Q: Which surface of the target, a DUF551 domain-containing protein, does this nanobody cover?

Target: MELNKYQVAFDALYDEDEMYKLAKGFSFDDDYTSEYDYEKAKEYCKSTMQGLIDKYAWIPVEERLPEKEGYYISGDYLVTLKYDILNMSVVQCARITPDERWMRMTPNGEIDVTNEVIAWMSLPEAYGGE

Starting nanobody: QVQLAESGGGLVQAGGSLRLSCAASGRTITISVAGWFRQAPGKERDFVAGIVWDGGDTYYADSVKGRFTITRDNYKNTLYLQMDSLKPEDTAVYYCKGLIYDYDEGTSYEVWGQGTLVTVSS

Backbone model:
């Protein structure tokens, strides 16, 4: 179920029987599915698809930063780094600290690249893992 | 503060080659990205080539693609520019520029070298 939540939302948006099944899952009454239950199902689909967009779209740092994970530095994100020297941007990996500093690992240790990061997005999972 | 020092400039005949070096002084630093620029008399300083230090991705101005090669030596903190098939229009003062990360300060800053003159005679 959790692995295929995007497929569930997609199917429900394009198939009335799948939307009914989803809406029934929100119902308190086994024999009746209300208009309110359909509203909840549609909200689930919208939220699920928005989550997919947020996961795999570039998000400007001015718009928002990744949600904090307590007191720990994050896992890796893809970041767009703007380098004036190159007169262009490049894609690399970085992690964000709880105090909102973007850090990259180099052979000589971590460096703070916060001033160069203009956008981020979630790192996709490895092929074959879900 | 870290200093960048260029060397290897000089006078060369058209069609010839030169190799420029740019060495970063300092022991508690690393380079994030670096590049070469050039300034002909009466003109603005133009981008020539750049390199992302980690991974080594390279970028070139159209006017030098296929003739110039940027490289770096990570252990020596040194940037290189191999210039082949030189033309009179390549005559300029060549500067290196680096985005330096200073581990003692925990911050980055850009630094220019002082420049080295390349003259290509026809």
């Amino acid at each position: 179920m959790e692995l295929n939540k995007y497929q569930v939302a997609f199917d429900a948006l394009y198939d009335e029987d799948e939307m009914y099944k989803l809406a029934k899952g929100f119902s308190f009454d086994d024999d009746y599915t209300s208009e309110y239950d359909y509203e909840k199902a549609k909200e689930y689909c919208k939220s699920t698809m928005q989550g997919l967009i947020d996961k795999y779209a570039w998000i400007p740092v001015e718009e928002r930063l990744p949600e904090k994970e307590g007191y720990y530095i994050s896992g890796d994100y893809l970041v767009t780094l703007k380098y004036d020297i190159l007169n262009m941007s490049v894609v690399q990996c970085a992690r964000i600290t709880p105090d909102e500093r973007w850090m990259r690992m180099t052979p000589n240790g971590e460096i703070d690249v916060t001033n160069e990061v203009i956008a981020w997005m979630s790192l996709p999972e490895a092929y074959g893992g879900e | 503060q870290v200093q960048l020092a260029e060397s290897g400039g000089g006078l060369v005949q058209a069609g010839g080659s030169l190799r420029l070096s740019c060495a970063a002084s300092g022991r508690t630093i690393t380079i994030s990205v670096a590049g070469w620029f050039r300034q002909a008399p009466g003109k603005e300083r133009d981008f020539v080539a750049g390199i992302v230090w980690d991974g080594g991705d390279t970028y070139y101005a159209d006017s030098v693609k296929g003739r110039f090669t940027i490289t770096r030596d990570n252990y020596k903190n040194t940037l290189y520019l191999q210039m082949d098939s030189l033309k009179p229009e390549d005559t300029a003062v060549y500067y290196c520029k680096g985005l330096i990360y200073d581990y003692d300060e925990g911050t980055s800053y850009e630094v220019w070298g002082q420049g080295t003159l390349v003259t290509v005679s026809s």

A: It covers strands and adjoining loops. Nanobody V33, F37, V52, Y59, K97 and L99 lie on a largely hydrophobic patch of target Y83, I85, L86, M88 and V90. Nanobody Y101 and Y103 meet the target stretch from T106 to D112, and nanobody D54 forms a salt bridge with target R104. Numbering is sequential along each chain, not an antibody scheme. All structures and mutation effects here are computed, not measured.

Q: Call the best design so far the reference. In the nanobody's CDR3, Y101 rests on target I111 and D112, and S108 grazes D112. Does Y101->W with S108->I damage binding?

A: It does; predicted binding suffers badly. No reliable pose emerges, so contacts cannot explain the loss or assign it to either mutation. The start remains the reference.

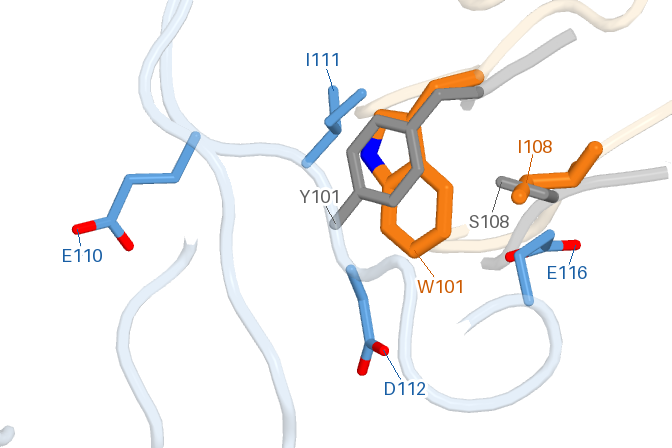
Y101->W and S108->I near target I111 and D112, with old side chains gray, new ones orange and target residues blue. Each close-up shows one of several predicted models, with close polar atoms joined by dashes; the text counts only contacts that most of the models share.

Q: Y59 in CDR2 lies against target L86, M88 and V90, and L99 in CDR3 against target Y83. Are Y59->A and L99->W likely to hurt the interaction?

A: No, they are predicted to help, and both enter the reference. A59 keeps only target M88, while W99 spans target Y83, I85 and E116 and hydrogen-bonds to E116. The indole's broad face and NH plausibly supply the gain, though this design doesn't separate the mutations.

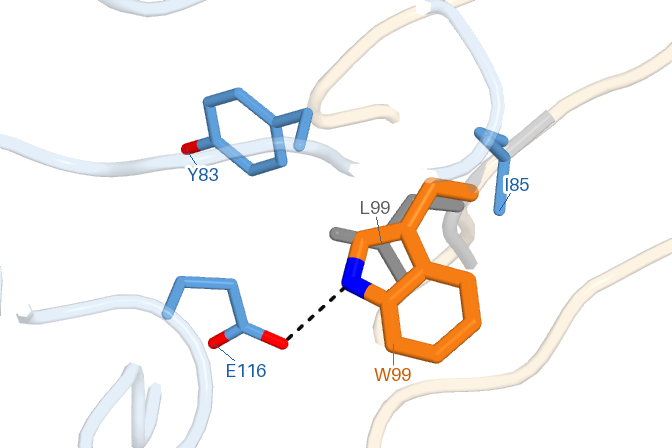
L99->W beside target Y83, I85 and E116.

Q: D54 in CDR2 has its salt bridge and a backbone hydrogen bond to target Q92, while Y101 meets target I111 and D112. Does a design with D54->N and Y101->F bind less well than the reference?

A: Yes, far less well in the prediction, with no trustworthy pose. Asparagine lacks the charge that pairs with target R104, but either mutation could be responsible.

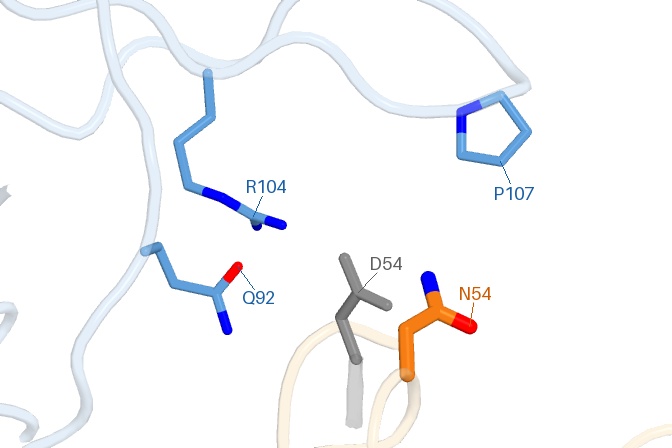
D54->N near target Q92, R104 and P107.

Q: Would Y101->F alone, at that same contact with target I111 and D112, be worth keeping?

A: No, predicted binding declines sharply, and the nanobody cannot be placed with confidence. Only a hydroxyl is removed, which suggests it matters, although the reference's contacts show no hydrogen bond to explain why.

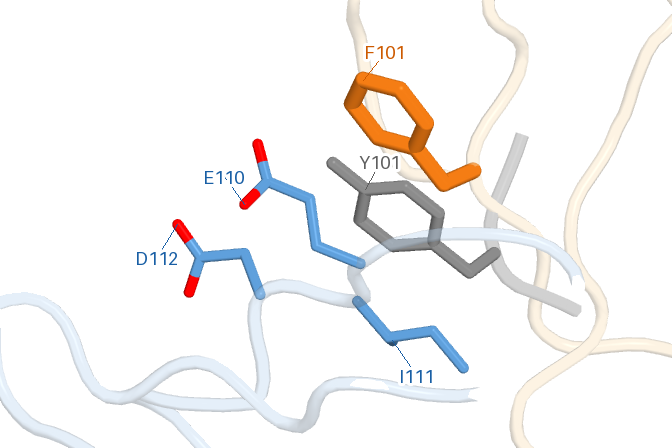
Y101->F beside target E110, I111 and D112.

Q: V33 in CDR1 sits on target Y83, I85 and L86. Y103 in CDR3 covers target N108, G109 and I111 and hydrogen-bonds to the G109 backbone. Are V33->I and Y103->F likely to reinforce the interaction?

A: No, they are predicted to undermine it severely, leaving no dependable pose. Crowding at position 33 and the lost hydroxyl are both candidate causes.

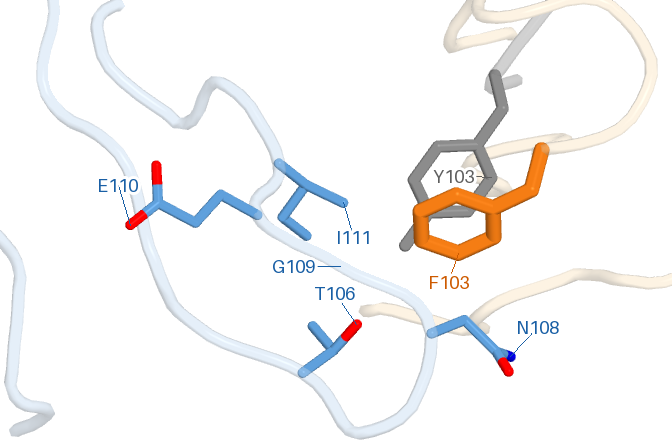
Y103->F near target N108, G109 and I111.

Q: G50 in CDR2 just brushes target L86 and M88, beside the patch under V33. Can V33->I with G50->L out-bind the reference?

A: No, it falls far short in the prediction and has no convincing pose. Both designs containing V33->I fare badly, hinting at limited room there, but a leucine replacing glycine could also clash.

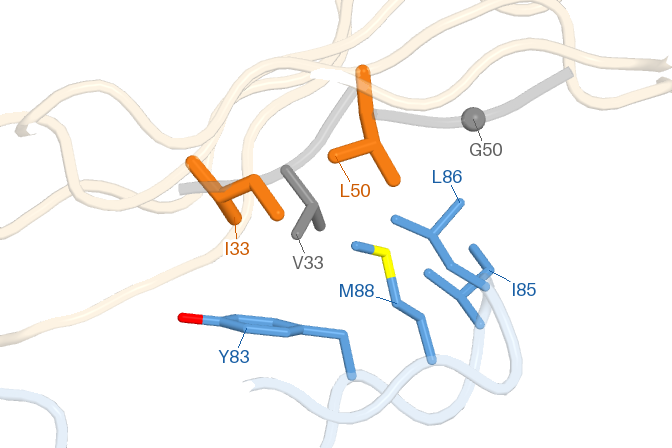
V33->I and G50->L near target Y83, I85, L86 and M88.

Q: I29 in CDR1 lightly touches target N108. Does I29->T damage binding when paired with Y101->N, which removes the ring from target I111 and D112?

A: It does; modelled binding suffers greatly. The pose shifts, with N101 hydrogen-bonding to target E116 and T29 skimming target E110 and I111. The new polar contacts apparently cannot replace the tyrosine's packing, though both mutations may contribute.

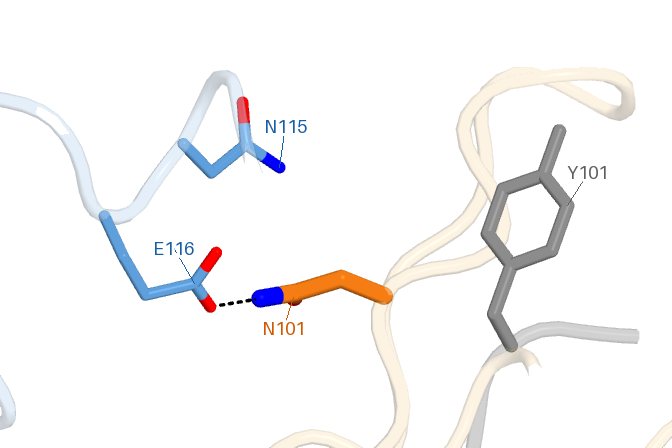
Y101->N near target N115 and E116, with the old binder laid onto the new pose.

Q: Is Y103->H likely to hurt, given the tyrosine's hold on target N108, G109 and I111?

A: No, the predicted interaction stays about the same, and the reference is unchanged. H103 still lies on target N108 and G109, without the I111 contact or backbone hydrogen bond. A flat ring may be most of what this spot needs.

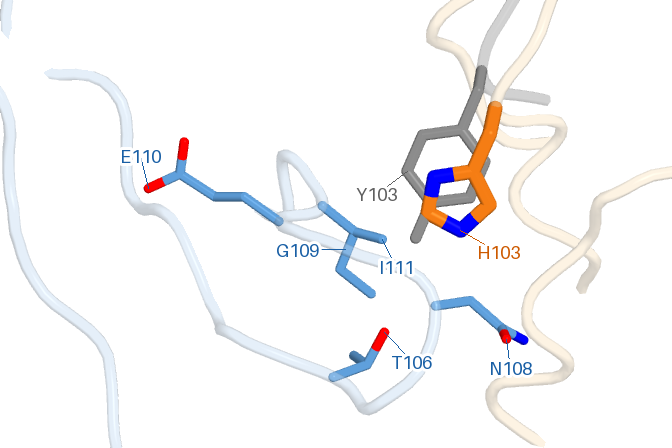
Y103->H beside target N108, G109 and I111.

Q: The nanobody's E110, in CDR3, hardly reaches target I85. Would E110->I be worth adopting with Y101->S, which shrinks the side chain on target I111 and D112?

A: No, computed binding drops steeply, with no reliable pose to inspect. That fits a need for Y101 and leaves the effect of E110->I unknown.

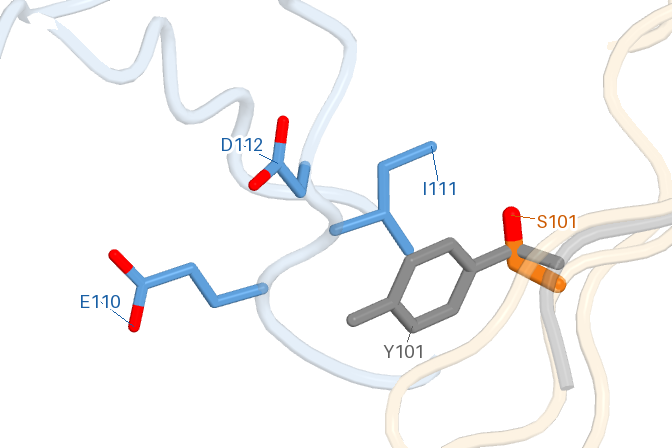
Y101->S near target E110, I111 and D112, with the variant laid onto the earlier design's pose.

Q: Is the interaction likely to be reinforced by Y103->N, replacing the ring over target N108, G109 and I111 with an amide?

A: No, it is predicted to weaken. N103 only grazes target G109 and E110, and nanobody V33 loses target I85. Since histidine is tolerated, lost packing surface seems a likelier cause than polarity.

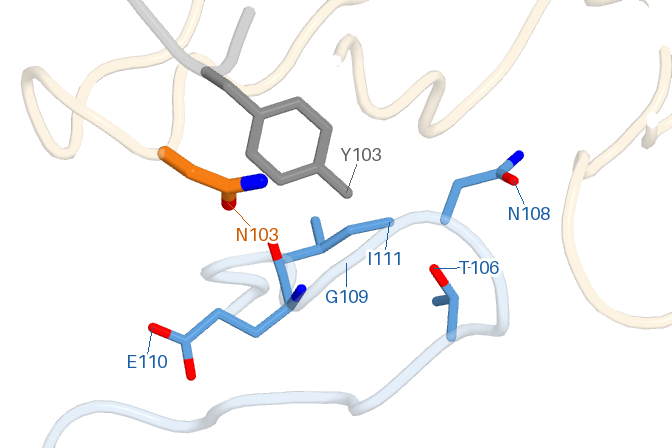
Y103->N near target N108, G109, E110 and I111.

Q: Can Y101->V, putting a compact hydrophobic residue where the ring meets target I111 and D112, out-bind the reference?

A: No, it is predicted to fall far short, and no credible pose appears. Valine may be too short, and hydrophobicity alone seems insufficient here.

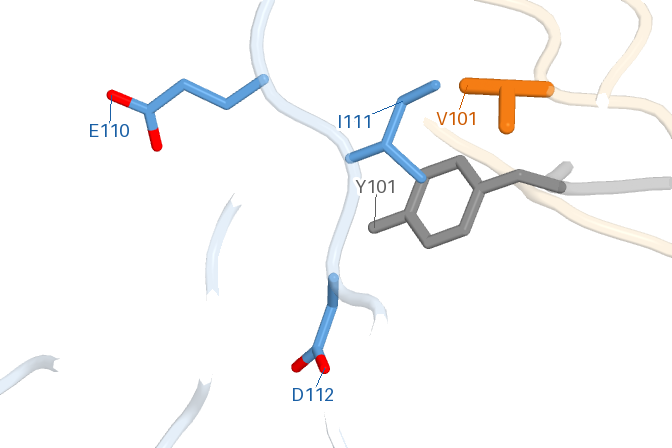
Y101->V near target E110, I111 and D112.

Q: I51 in CDR2 makes glancing contact with target L86 and M88. Does I51->P damage binding alongside Y101->N, opposite target I111 and D112?

A: It does; expected binding suffers heavily, and the placement is uncertain. Proline could distort the nanobody's strand, but losing Y101 may be enough by itself.

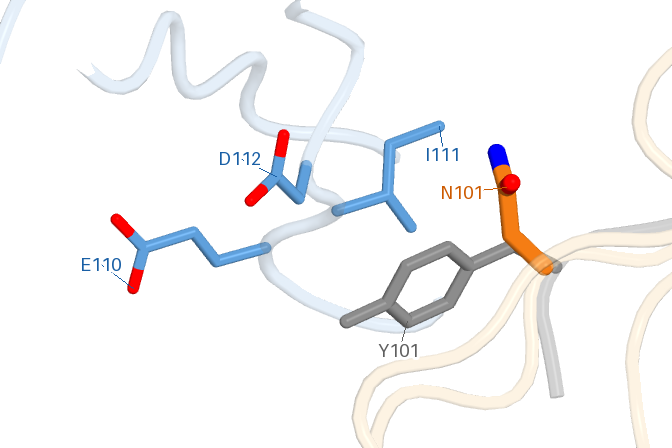
Y101->N near target E110, I111 and D112, with the variant laid onto the earlier design's pose.

Q: Together, Y101 and Y103 cover target N108, G109, I111 and D112. Are Y101->A and Y103->R likely to hurt?

A: Yes, the prediction is that they hurt. A101 retains target I111, while R103 hydrogen-bonds to target N108 and the P107 backbone. Those bonds might explain why the loss is milder than in other designs lacking Y101, but arginine's effect isn't isolated.

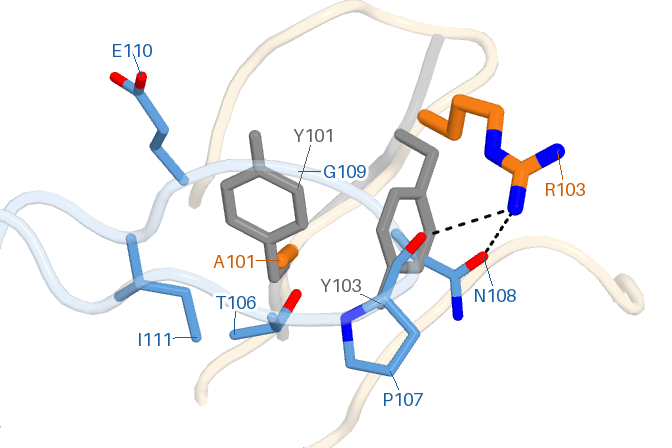
Y103->R and Y101->A near target P107, N108, I111 and D112, with the old binder laid onto the new pose.

Q: D57 in CDR2 only skims target M88. Does the D57->E design bind less well than the reference?

A: No, it is modelled to bind about as well, and the reference keeps D57. E57 brushes target M88, S89 and V90, probably too loosely for its extra length to matter.

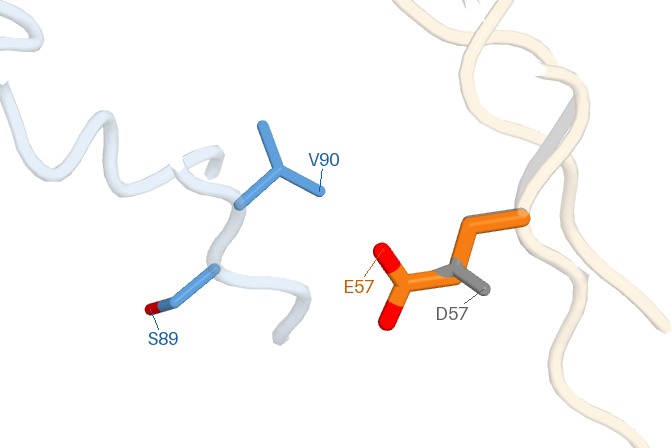
D57->E beside target S89 and V90.

Q: T30 in CDR1 touches target T106 and I111 and hydrogen-bonds to T106. Would T30->I be worth keeping with Y101->Q, at the contact with target I111 and D112?

A: No, predicted binding declines greatly. I30 meets target N108 and I111 but loses the hydrogen bond. Q101 keeps both of the tyrosine's partners and bonds to the target D112 backbone. The missing threonine hydroxyl, the missing ring or both may be the cost.

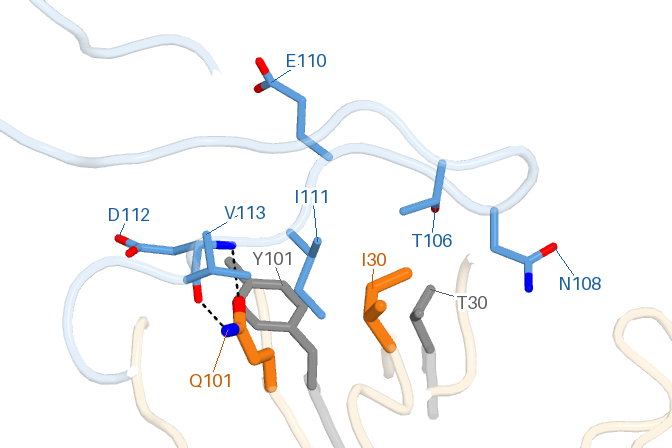
T30->I and Y101->Q near target T106, N108, I111 and D112.

Q: V52 in CDR2 rests on target M88 and V90, and Y103 on target N108, G109 and I111. Are V52->I and Y103->F likely to reinforce the interaction?

A: Yes, it is predicted to strengthen, and both join the reference. I52 reaches target Y83 as well as M88 and V90, perhaps filling spare hydrophobic space. F103 preserves the ring's packing without the hydrogen bond. Neither earns sole credit, but the result points toward V33->I as the trouble in the earlier pairing with Y103->F.

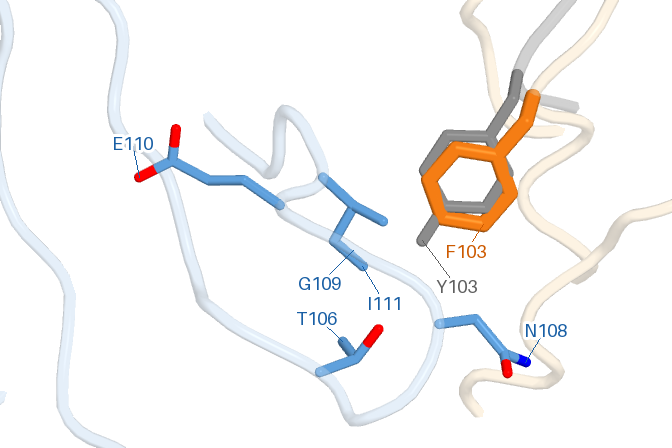
Y103->F beside target N108, G109 and I111.

Q: S32 in CDR1 lies against target Y83. Can the S32->Q design out-bind this reference?

A: Yes, in the prediction it can, and it becomes the reference. Q32 still leans on target Y83, now hydrogen-bonds to it, and extends to target I111. The longer polar side chain seems to bridge the two parts of the site.

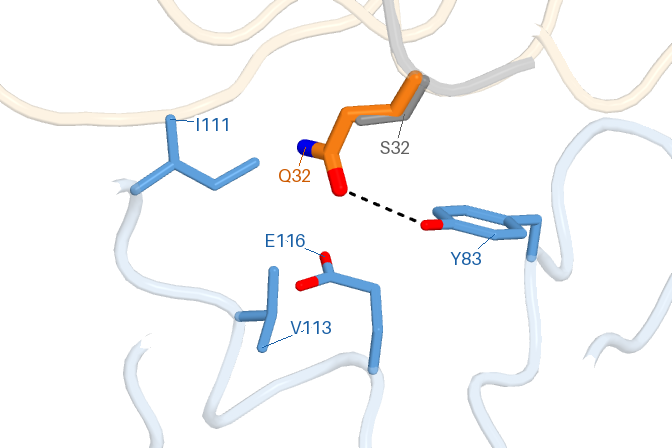
S32->Q near target Y83, I111, V113 and E116.

Q: Q32 makes those contacts, while W99 covers target Y83 and I85 and hydrogen-bonds to target E116. Do Q32->G and W99->L damage binding?

A: They do; predicted binding suffers badly, so neither is kept. G32 scarcely reaches target Y83, and L99 touches target Y83 and E116 without a hydrogen bond. Stripping packing and polar bonds from around Y83 is the likely cause, with each mutation's share unknown.

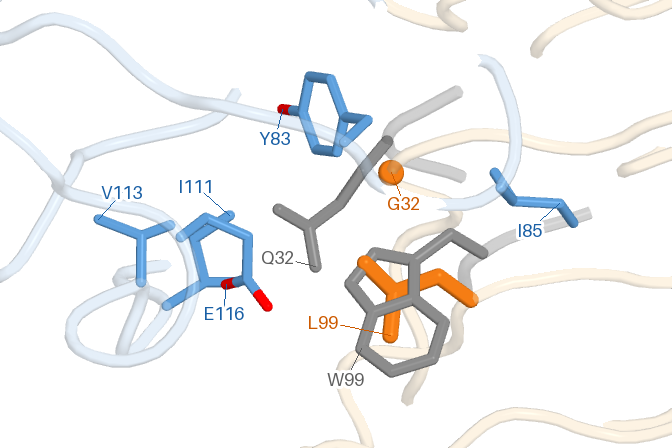
W99->L and Q32->G near target Y83, I85, I111 and E116.

Q: Which design is best overall?

A: The one carrying S32->Q, V52->I, Y59->A, L99->W and Y103->F. It is predicted to bind far better than the start, with moderate confidence in the modelled interface.

Its sequence: QVQLAESGGGLVQAGGSLRLSCAASGRTITIQVAGWFRQAPGKERDFVAGIIWDGGDTAYADSVKGRFTITRDNYKNTLYLQMDSLKPEDTAVYYCKGWIYDFDEGTSYEVWGQGTLVTVSS

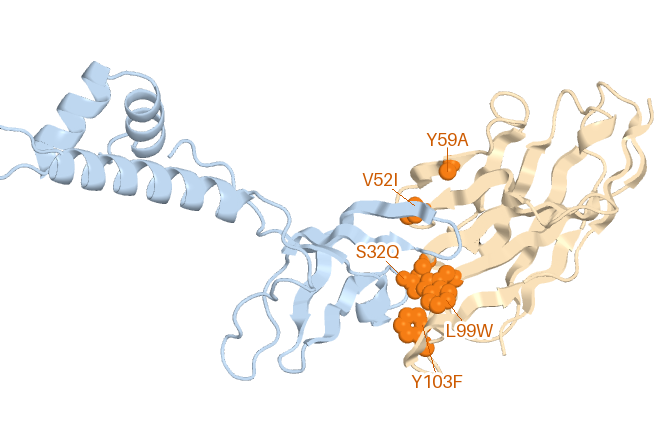
The whole final complex, with the target pale blue, the binder pale orange and side chains that differ from the start as orange spheres.

Q: What does this target want from a binder?

A: The predictions favor close hydrophobic packing over target Y83, I85, L86, M88 and V90, with hydrogen bonds alongside. In the nanobody, that means valine at 33 and glutamine at 32, plus tryptophan at 99, isoleucine at 52 and alanine at 59, those three supported only by paired mutations. Against target N108 to D112, they favor tyrosine specifically at nanobody position 101 and a ring at 103, where the hydroxyl appears dispensable. The best design also retains polar links from nanobody T30, D54 and K97 to target T106, R104 and the I85 backbone, respectively.

They argue against replacing nanobody Y101, even with phenylalanine, shrinking 103 to asparagine, or trimming 32 and 99 together. Extra bulk at 33 or 50 and proline at 51 also look risky, though each appears only alongside another mutation.